The target is an acylphosphatase from Methanolacinia, a small enzyme that hydrolyzes acyl phosphates.

Target sequence: MAMAQDTDASGITEEQTPRLKTIEAYVTGKVQGVGFRACVRRIASQLSITGEVMNLEDGRVCIRASGDDIIIDKFLSSLQECPRAHIRDIDIYEKEPMDYEDFEIVRVY

The binder is a nanobody, with this starting sequence: QVQLQESGGGLVQPGGSLRLSCAASGSISDLIFTGWYRQPPGKQREWVATILSSGSTNYADSVKGRFAISRDNAKNTVYLQMNDLKPEDTAVYYCNALSRRGLSWGQGTQVTVSS

Predicted starting complex, target first:
């Protein structure tokens, strides 16, 4: 009977529904020419994150990532595991949700 | 922006243990993650361990099974327990933390493992 009652014995209801979230992150450091974009794509694929990653002319890497809120946090933490990259800063902006079919490395035109 | 200060480094014999602390100037429960890096002499900084706000942890292969990252939200402090230390663990250890306002780094604490 009533599975919801098992999770709310204290009178506090907290819904654990997946929430689509899109972020735009700018990564600063030794992050170009070191295999970082490929590493980002691999991590995104493993976590079912969709979006894109690109090198910027100012030396930063831009990542646009869509997925579950909790999985986005895992994605961001996993960037630290990328070999040969040395991340100095990550600036994060929450964006309106965007549809992506996959995770792609793209070129700035 | 969160300010971070490491402590607990020192000189230890091979096989010994140390516990590093990373004290934050703000609530660590608001952080996306906190982690540890190290820079061995003459080498580039390398990732060691990460703890997420959820409590989930991950480790570099070279330290897995010997090091444990943990945190105490009430003290706004993240710890790195280092056991079975080896000479190759000699490095300056840095903590970092990611918030919605960016990535912060501490100034580092020296760990020297020498017989």

The site on the target combines a helical stretch, from Asp73 to Glu81, with a strand running from His86 to Ile92. The nanobody initially sets CDR1 and CDR2 against the helix, while CDR3 and several framework residues reach both helix and strand. Residues are numbered sequentially along each chain, without an antibody numbering scheme.

All structures and binding effects here are computed, not measured, and may be mistaken. Each step applies its mutations to the working design, the best one so far.

Step 1. Does N58P/L98Y make this nanobody a better binder?

Prediction: No, a far worse one. In the working design, binder Asn58 in CDR2 hydrogen-bonds to target Glu81, and Leu98 in CDR3 nestles against target Leu76, Ile90 and Ile92. The variant cannot be placed reliably on the target. Proline lacks the hydrogen-bonding amide, and tyrosine may be too large for that hydrophobic patch, but either mutation could be responsible.

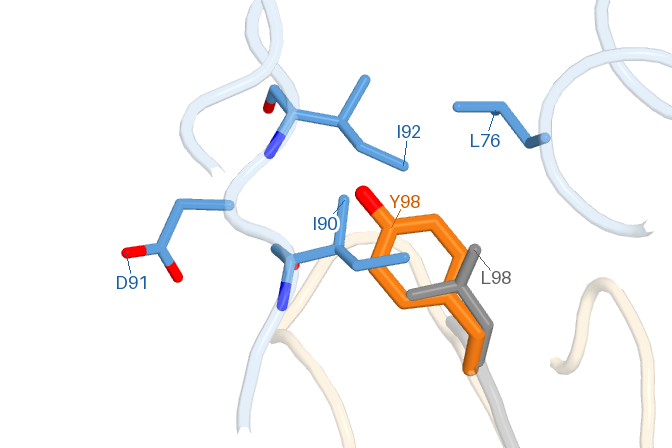
L98Y overlaid on the earlier pose near target Leu76, Ile90 and Ile92, with the old side chain gray, the new one orange and target residues blue. Dashes in these pictures mark polar contacts in a single prediction; the text counts only contacts that most of the models share.

Step 2. Rate L103Q: helps, hurts, or neutral?

Prediction: Hurts, badly. Binder Leu103 in CDR3 rests against target Asp89 and hydrogen-bonds to it through the backbone. With glutamine, no dependable binding arrangement emerges. Glutamine has the same backbone atoms, so the likelier loss is the packing of leucine's nonpolar side chain.

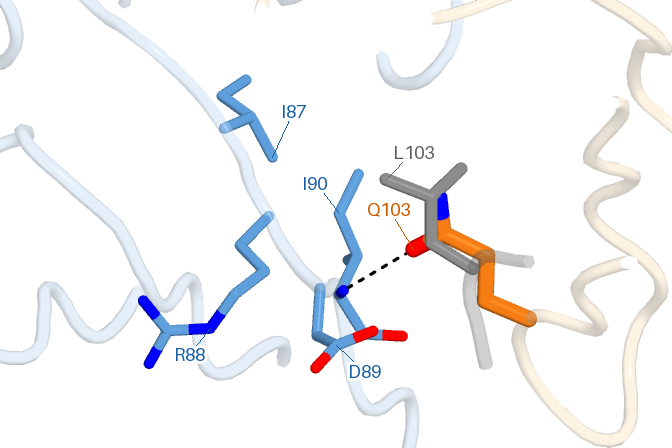
L103Q beside target Ile87, Arg88, Asp89 and Ile90.

Step 3. Is the F33E variant predicted to be a stronger binder than the working design?

Prediction: No, much weaker. The ring of binder Phe33 in CDR1 lies across target Leu76, Ser77 and Gln80, whereas the variant's position is uncertain. Glutamate probably gives up that broad contact and brings a charge that is costly to bury against the helix.

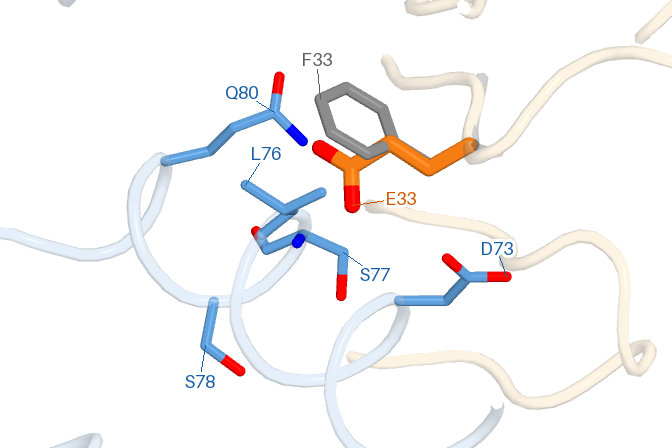
F33E overlaid on the earlier pose near target Leu76, Ser77 and Gln80.

Step 4. Does L52G/L103A make the nanobody a better binder?

Prediction: No, a much worse one. Binder Leu52 in CDR2 leans on target Lys74, and binder Leu103 on target Asp89. Trimming both leaves no convincing complex. Even charged residues offer carbon atoms to pack against, and losing those contacts may be the cause, though the two effects cannot be separated.

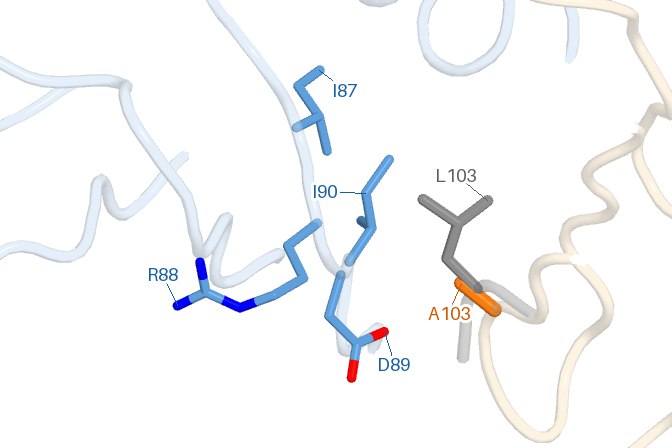
L103A overlaid on the earlier pose near target Arg88, Asp89 and Ile90.

Step 5. Rate I32W/F33E: helps, hurts, or neutral?

Prediction: Hurts, severely. Binder Ile32 in CDR1 touches target Asp73, next to the helix contact made by binder Phe33. The variant has no well-defined placement. Since F33E is already very damaging alone, this step says little about tryptophan at position 32.

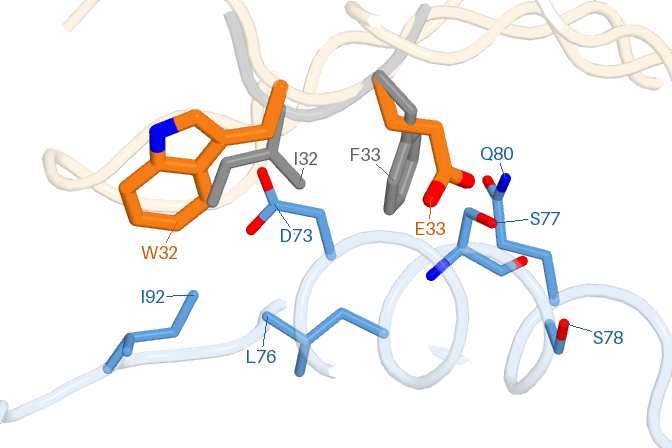
I32W/F33E overlaid on the earlier pose near target Asp73, Leu76, Ser77 and Gln80.

Step 6. Is the L103S variant expected to bind more strongly than the working design?

Prediction: No, far more weakly. Binder Leu103's contact with target Asp89 again gives way to an unresolved interface. A small polar side chain fares poorly just as the longer glutamine does, suggesting that this position needs nonpolar bulk.

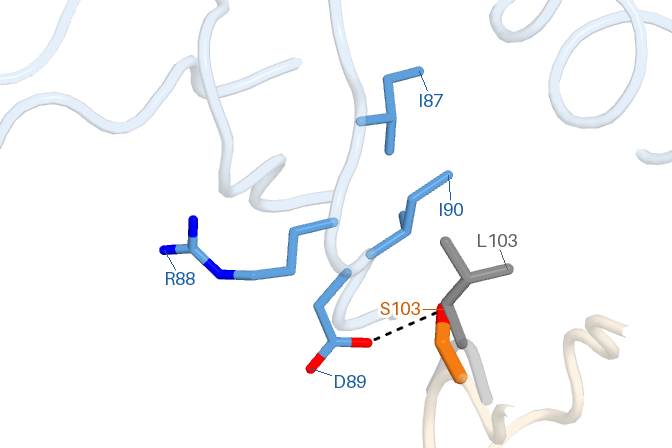
L103S beside target Ile87, Arg88, Asp89 and Ile90.

Step 7. Does S54V/N58D make the nanobody a better binder?

Prediction: Yes, it does, and both CDR2 mutations enter the working design. Binder position 54 makes no lasting target contact as serine or valine. At position 58, a hydrogen bond to target Glu81 is replaced by a close approach of two negative charges, normally unfavorable. Meanwhile, binder Tyr37 in the framework shifts its hydrogen bond from the backbone of target Gln80 to its side chain. These contacts do not clearly explain the gain, and neither mutation can take sole credit.

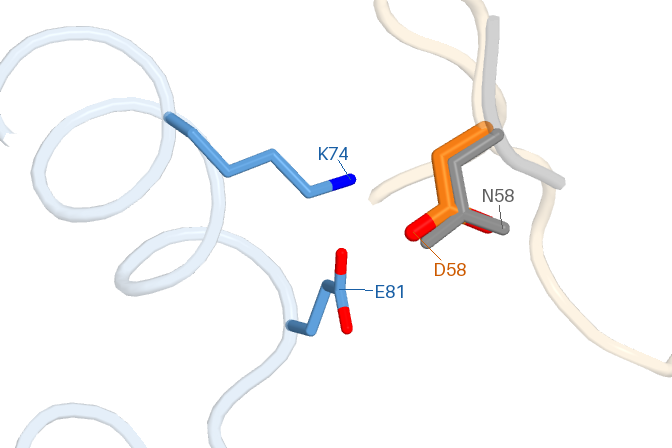
N58D beside target Lys74 and Glu81.

Step 8. Rate D58I/S99T: helps, hurts, or neutral?

Prediction: Hurts, greatly. Binder Asp58 sits near target Glu81, while Ser99 in CDR3 only grazes target Ile92. Although isoleucine removes the like-charge pairing, the variant finds no reliable fit. A hydrophobic residue may suit these charged surroundings poorly, or branched threonine may disturb CDR3.

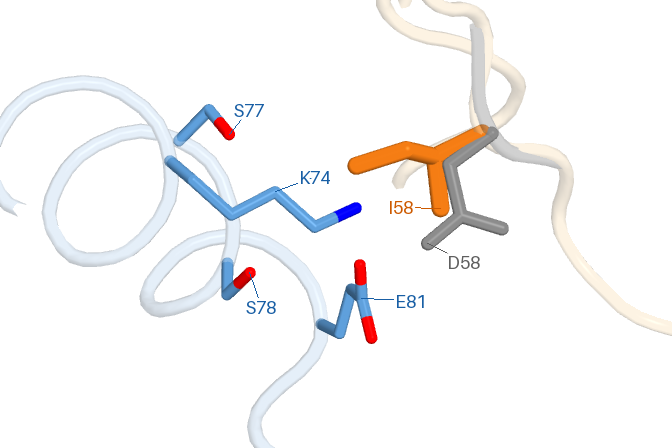
D58I overlaid on the earlier pose near target Lys74, Ser77, Ser78 and Glu81.

Step 9. Is the D30S variant predicted to be a stronger binder than the working design?

Prediction: Yes, stronger, and D30S is carried forward. Neither aspartate nor serine at this CDR1 position touches the target consistently, so direct contacts offer no explanation. One possibility is that shedding a negative charge eases longer-range repulsion from a site rich in acidic residues.

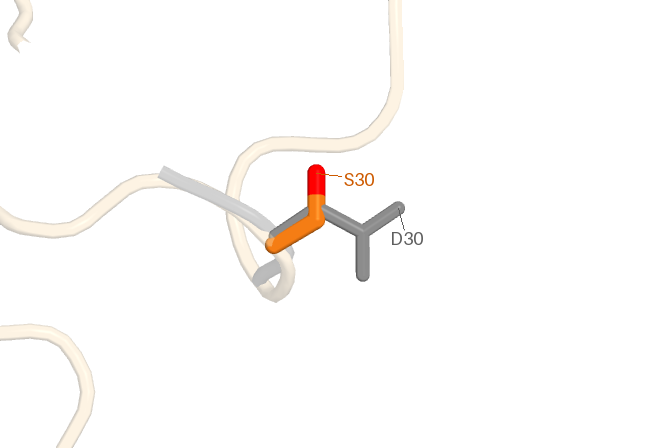
D30S, with no target residue near enough to be drawn.

Step 10. Does N96D make the nanobody a better binder?

Prediction: No, a far worse one. Binder Asn96 in CDR3 hydrogen-bonds to target Gln80, and with aspartate the complex becomes uncertain. Aspartate has nearly the same shape, but its side chain is charged and cannot donate a hydrogen bond. Gln80 therefore seems to need a neutral partner here.

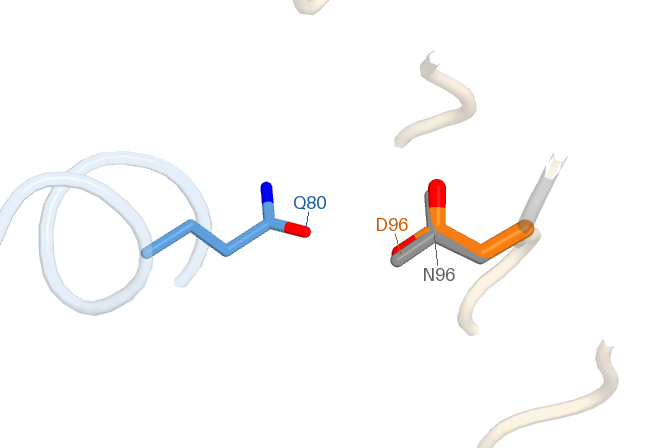
N96D overlaid on the earlier pose near target Gln80.

Step 11. Rate L98A: helps, hurts, or neutral?

Prediction: Hurts, by a wide margin. Binder Leu98 spans target Leu76 on the helix and Ile90 and Ile92 on the strand, whereas alanine keeps hold of none of them. Binder Tyr37 regains its hydrogen bond to the backbone of target Gln80, but that apparently cannot make up for the lost hydrophobic packing.

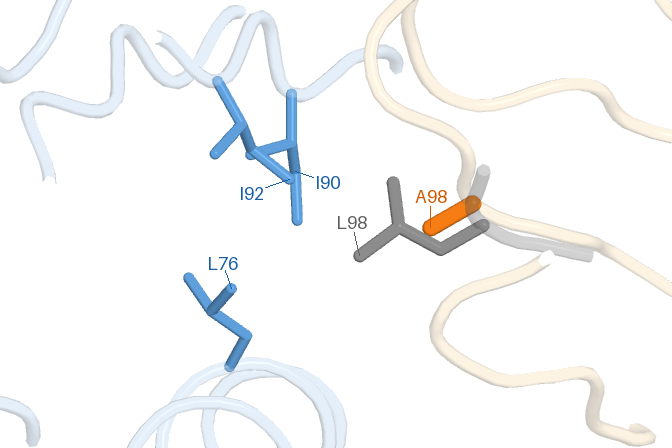
L98A beside target Leu76, Ile90 and Ile92.

Step 12. Is the G102L variant expected to bind more strongly than the working design?

Prediction: No, more weakly. Binder Gly102 in CDR3 brushes target Asp89 and Ile90, and leucine only skims Ile90 and Asp91. Backbone hydrogen bonds form from binder Arg45, Arg101 and Leu103 to target His86, Ile92 and Ile90, respectively. However, binder Leu103 loses its bond to target Asp89, and binder Ile32 loses the contact it now makes with target Leu76. The loop seems to settle differently along the strand, and new hydrogen bonds need not mean a better fit.

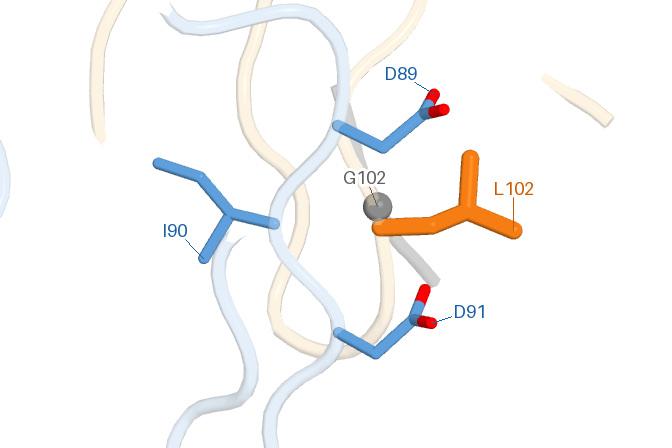
G102L beside target Asp89, Ile90 and Asp91.

Step 13. Does I32D/L98V make the nanobody a better binder?

Prediction: No, a much worse one. Binder Ile32 lies against target Asp73 and Leu76, and binder Leu98 covers the adjoining hydrophobic patch. The variant yields no trustworthy arrangement. The new aspartate may repel Asp73, and valine may be too short to span the patch, but their shares are unknown.

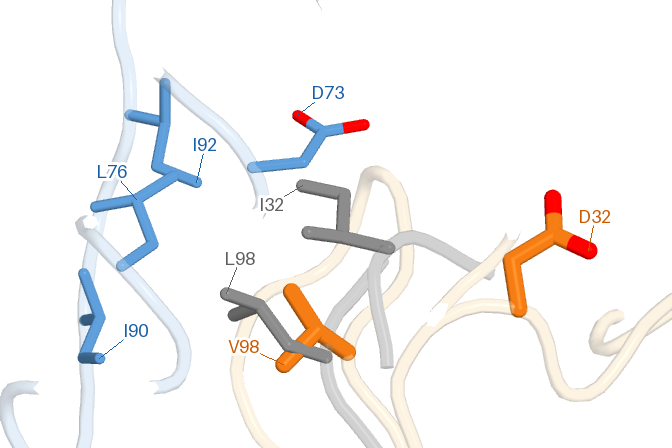
I32D/L98V overlaid on the earlier pose near target Asp73, Leu76, Ile90 and Ile92.

Step 14. Rate R100D: helps, hurts, or neutral?

Prediction: Hurts, badly. Binder Arg100 in CDR3 lies close to the similarly charged target Lys21, yet reversing its charge leaves the nanobody without a clear placement. Target Asp69 and Asp73 are also nearby, so the wider neighborhood may disfavor an acid despite that lysine.

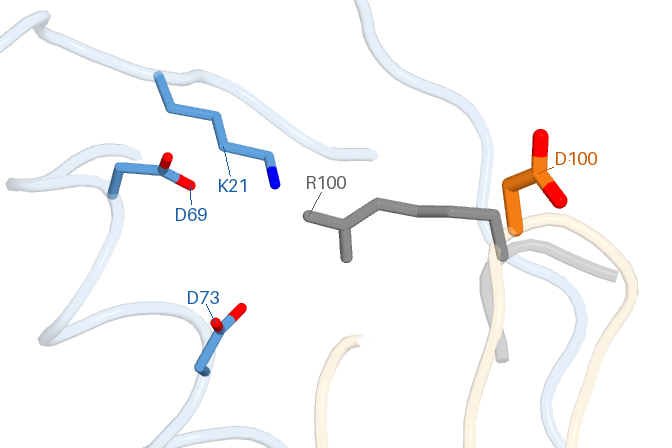
R100D beside target Lys21, Asp69 and Asp73.

Step 15. Is the I32N variant predicted to be a stronger binder than the working design?

Prediction: No, far weaker. Binder Asn32 still touches target Asp73 and adds a hydrogen bond to it, but lacks isoleucine's contact with target Leu76. Packing also disappears between binder Gln44 and target His86, and between binder Leu98 and target Ile90. The polar substitution appears to loosen the wider interface.

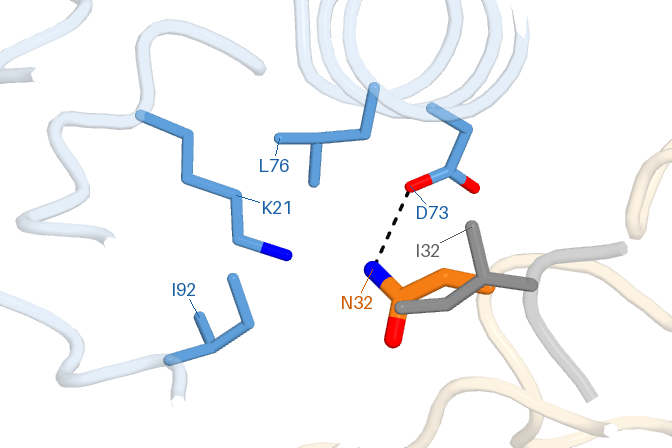
I32N beside target Lys21, Asp73, Leu76 and Ile92.

Step 16. Does T34M make the nanobody a better binder?

Prediction: Yes, it does, and T34M is kept. This CDR1 position has no persistent target contact before or after, and neighboring binder Ile32 and Phe33 both lose contact with target Leu76. The contacts do not account for the improvement. Methionine might support the loop from within the nanobody, but that is conjecture.

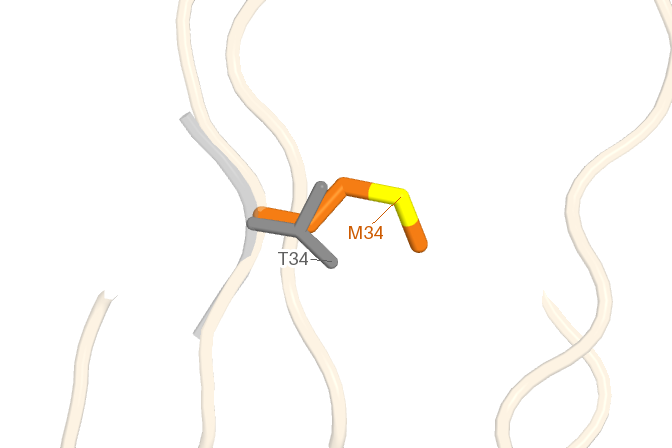
T34M, with no target residue near enough to be drawn.

The best design overall carries D30S/T34M/S54V/N58D and is predicted to be far better than the start, with a confidently modelled interface.

Final sequence: QVQLQESGGGLVQPGGSLRLSCAASGSISSLIFMGWYRQPPGKQREWVATILSVGSTDYADSVKGRFAISRDNAKNTVYLQMNDLKPEDTAVYYCNALSRRGLSWGQGTQVTVSS

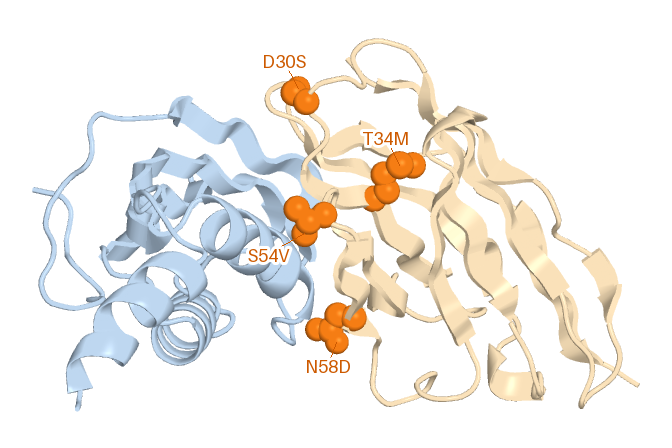
The whole final complex, with the target pale blue, the binder pale orange and side chains that differ from the start as orange spheres.

Against this target, the predictions favor nonpolar packing along both helix and strand. Binder position 98 appears to need leucine's reach to cover target Leu76, Ile90 and Ile92. They also favor hydrophobic Ile32 against target Asp73, aromatic Phe33 over target Ser77 and Gln80, and Leu103 against target Asp89, with glycine preferred to leucine at binder position 102.

Target Gln80 is the polar center of the modelled interface, hydrogen-bonded by the neutral binder residues Tyr37, Thr50 and Asn96. Binder Gln44, Trp47, Leu52 and Trp105 add contacts with target His86, Glu81, Lys74 and the Arg88 backbone, respectively, though none is tested alone. Binder Asp58 forms a salt bridge with target Lys74 in the final model, which may offset its closeness to Glu81. It is favored together with Val54, while Ser30 and Met34 each help without steadily touching the target.

The predictions argue against shrinking binder Leu98 to alanine, putting polar side chains at positions 32, 33 or 103, and placing an acid at 96 or 100. They favor preserving the packed core and the neutral partners of target Gln80 while varying the residues around them.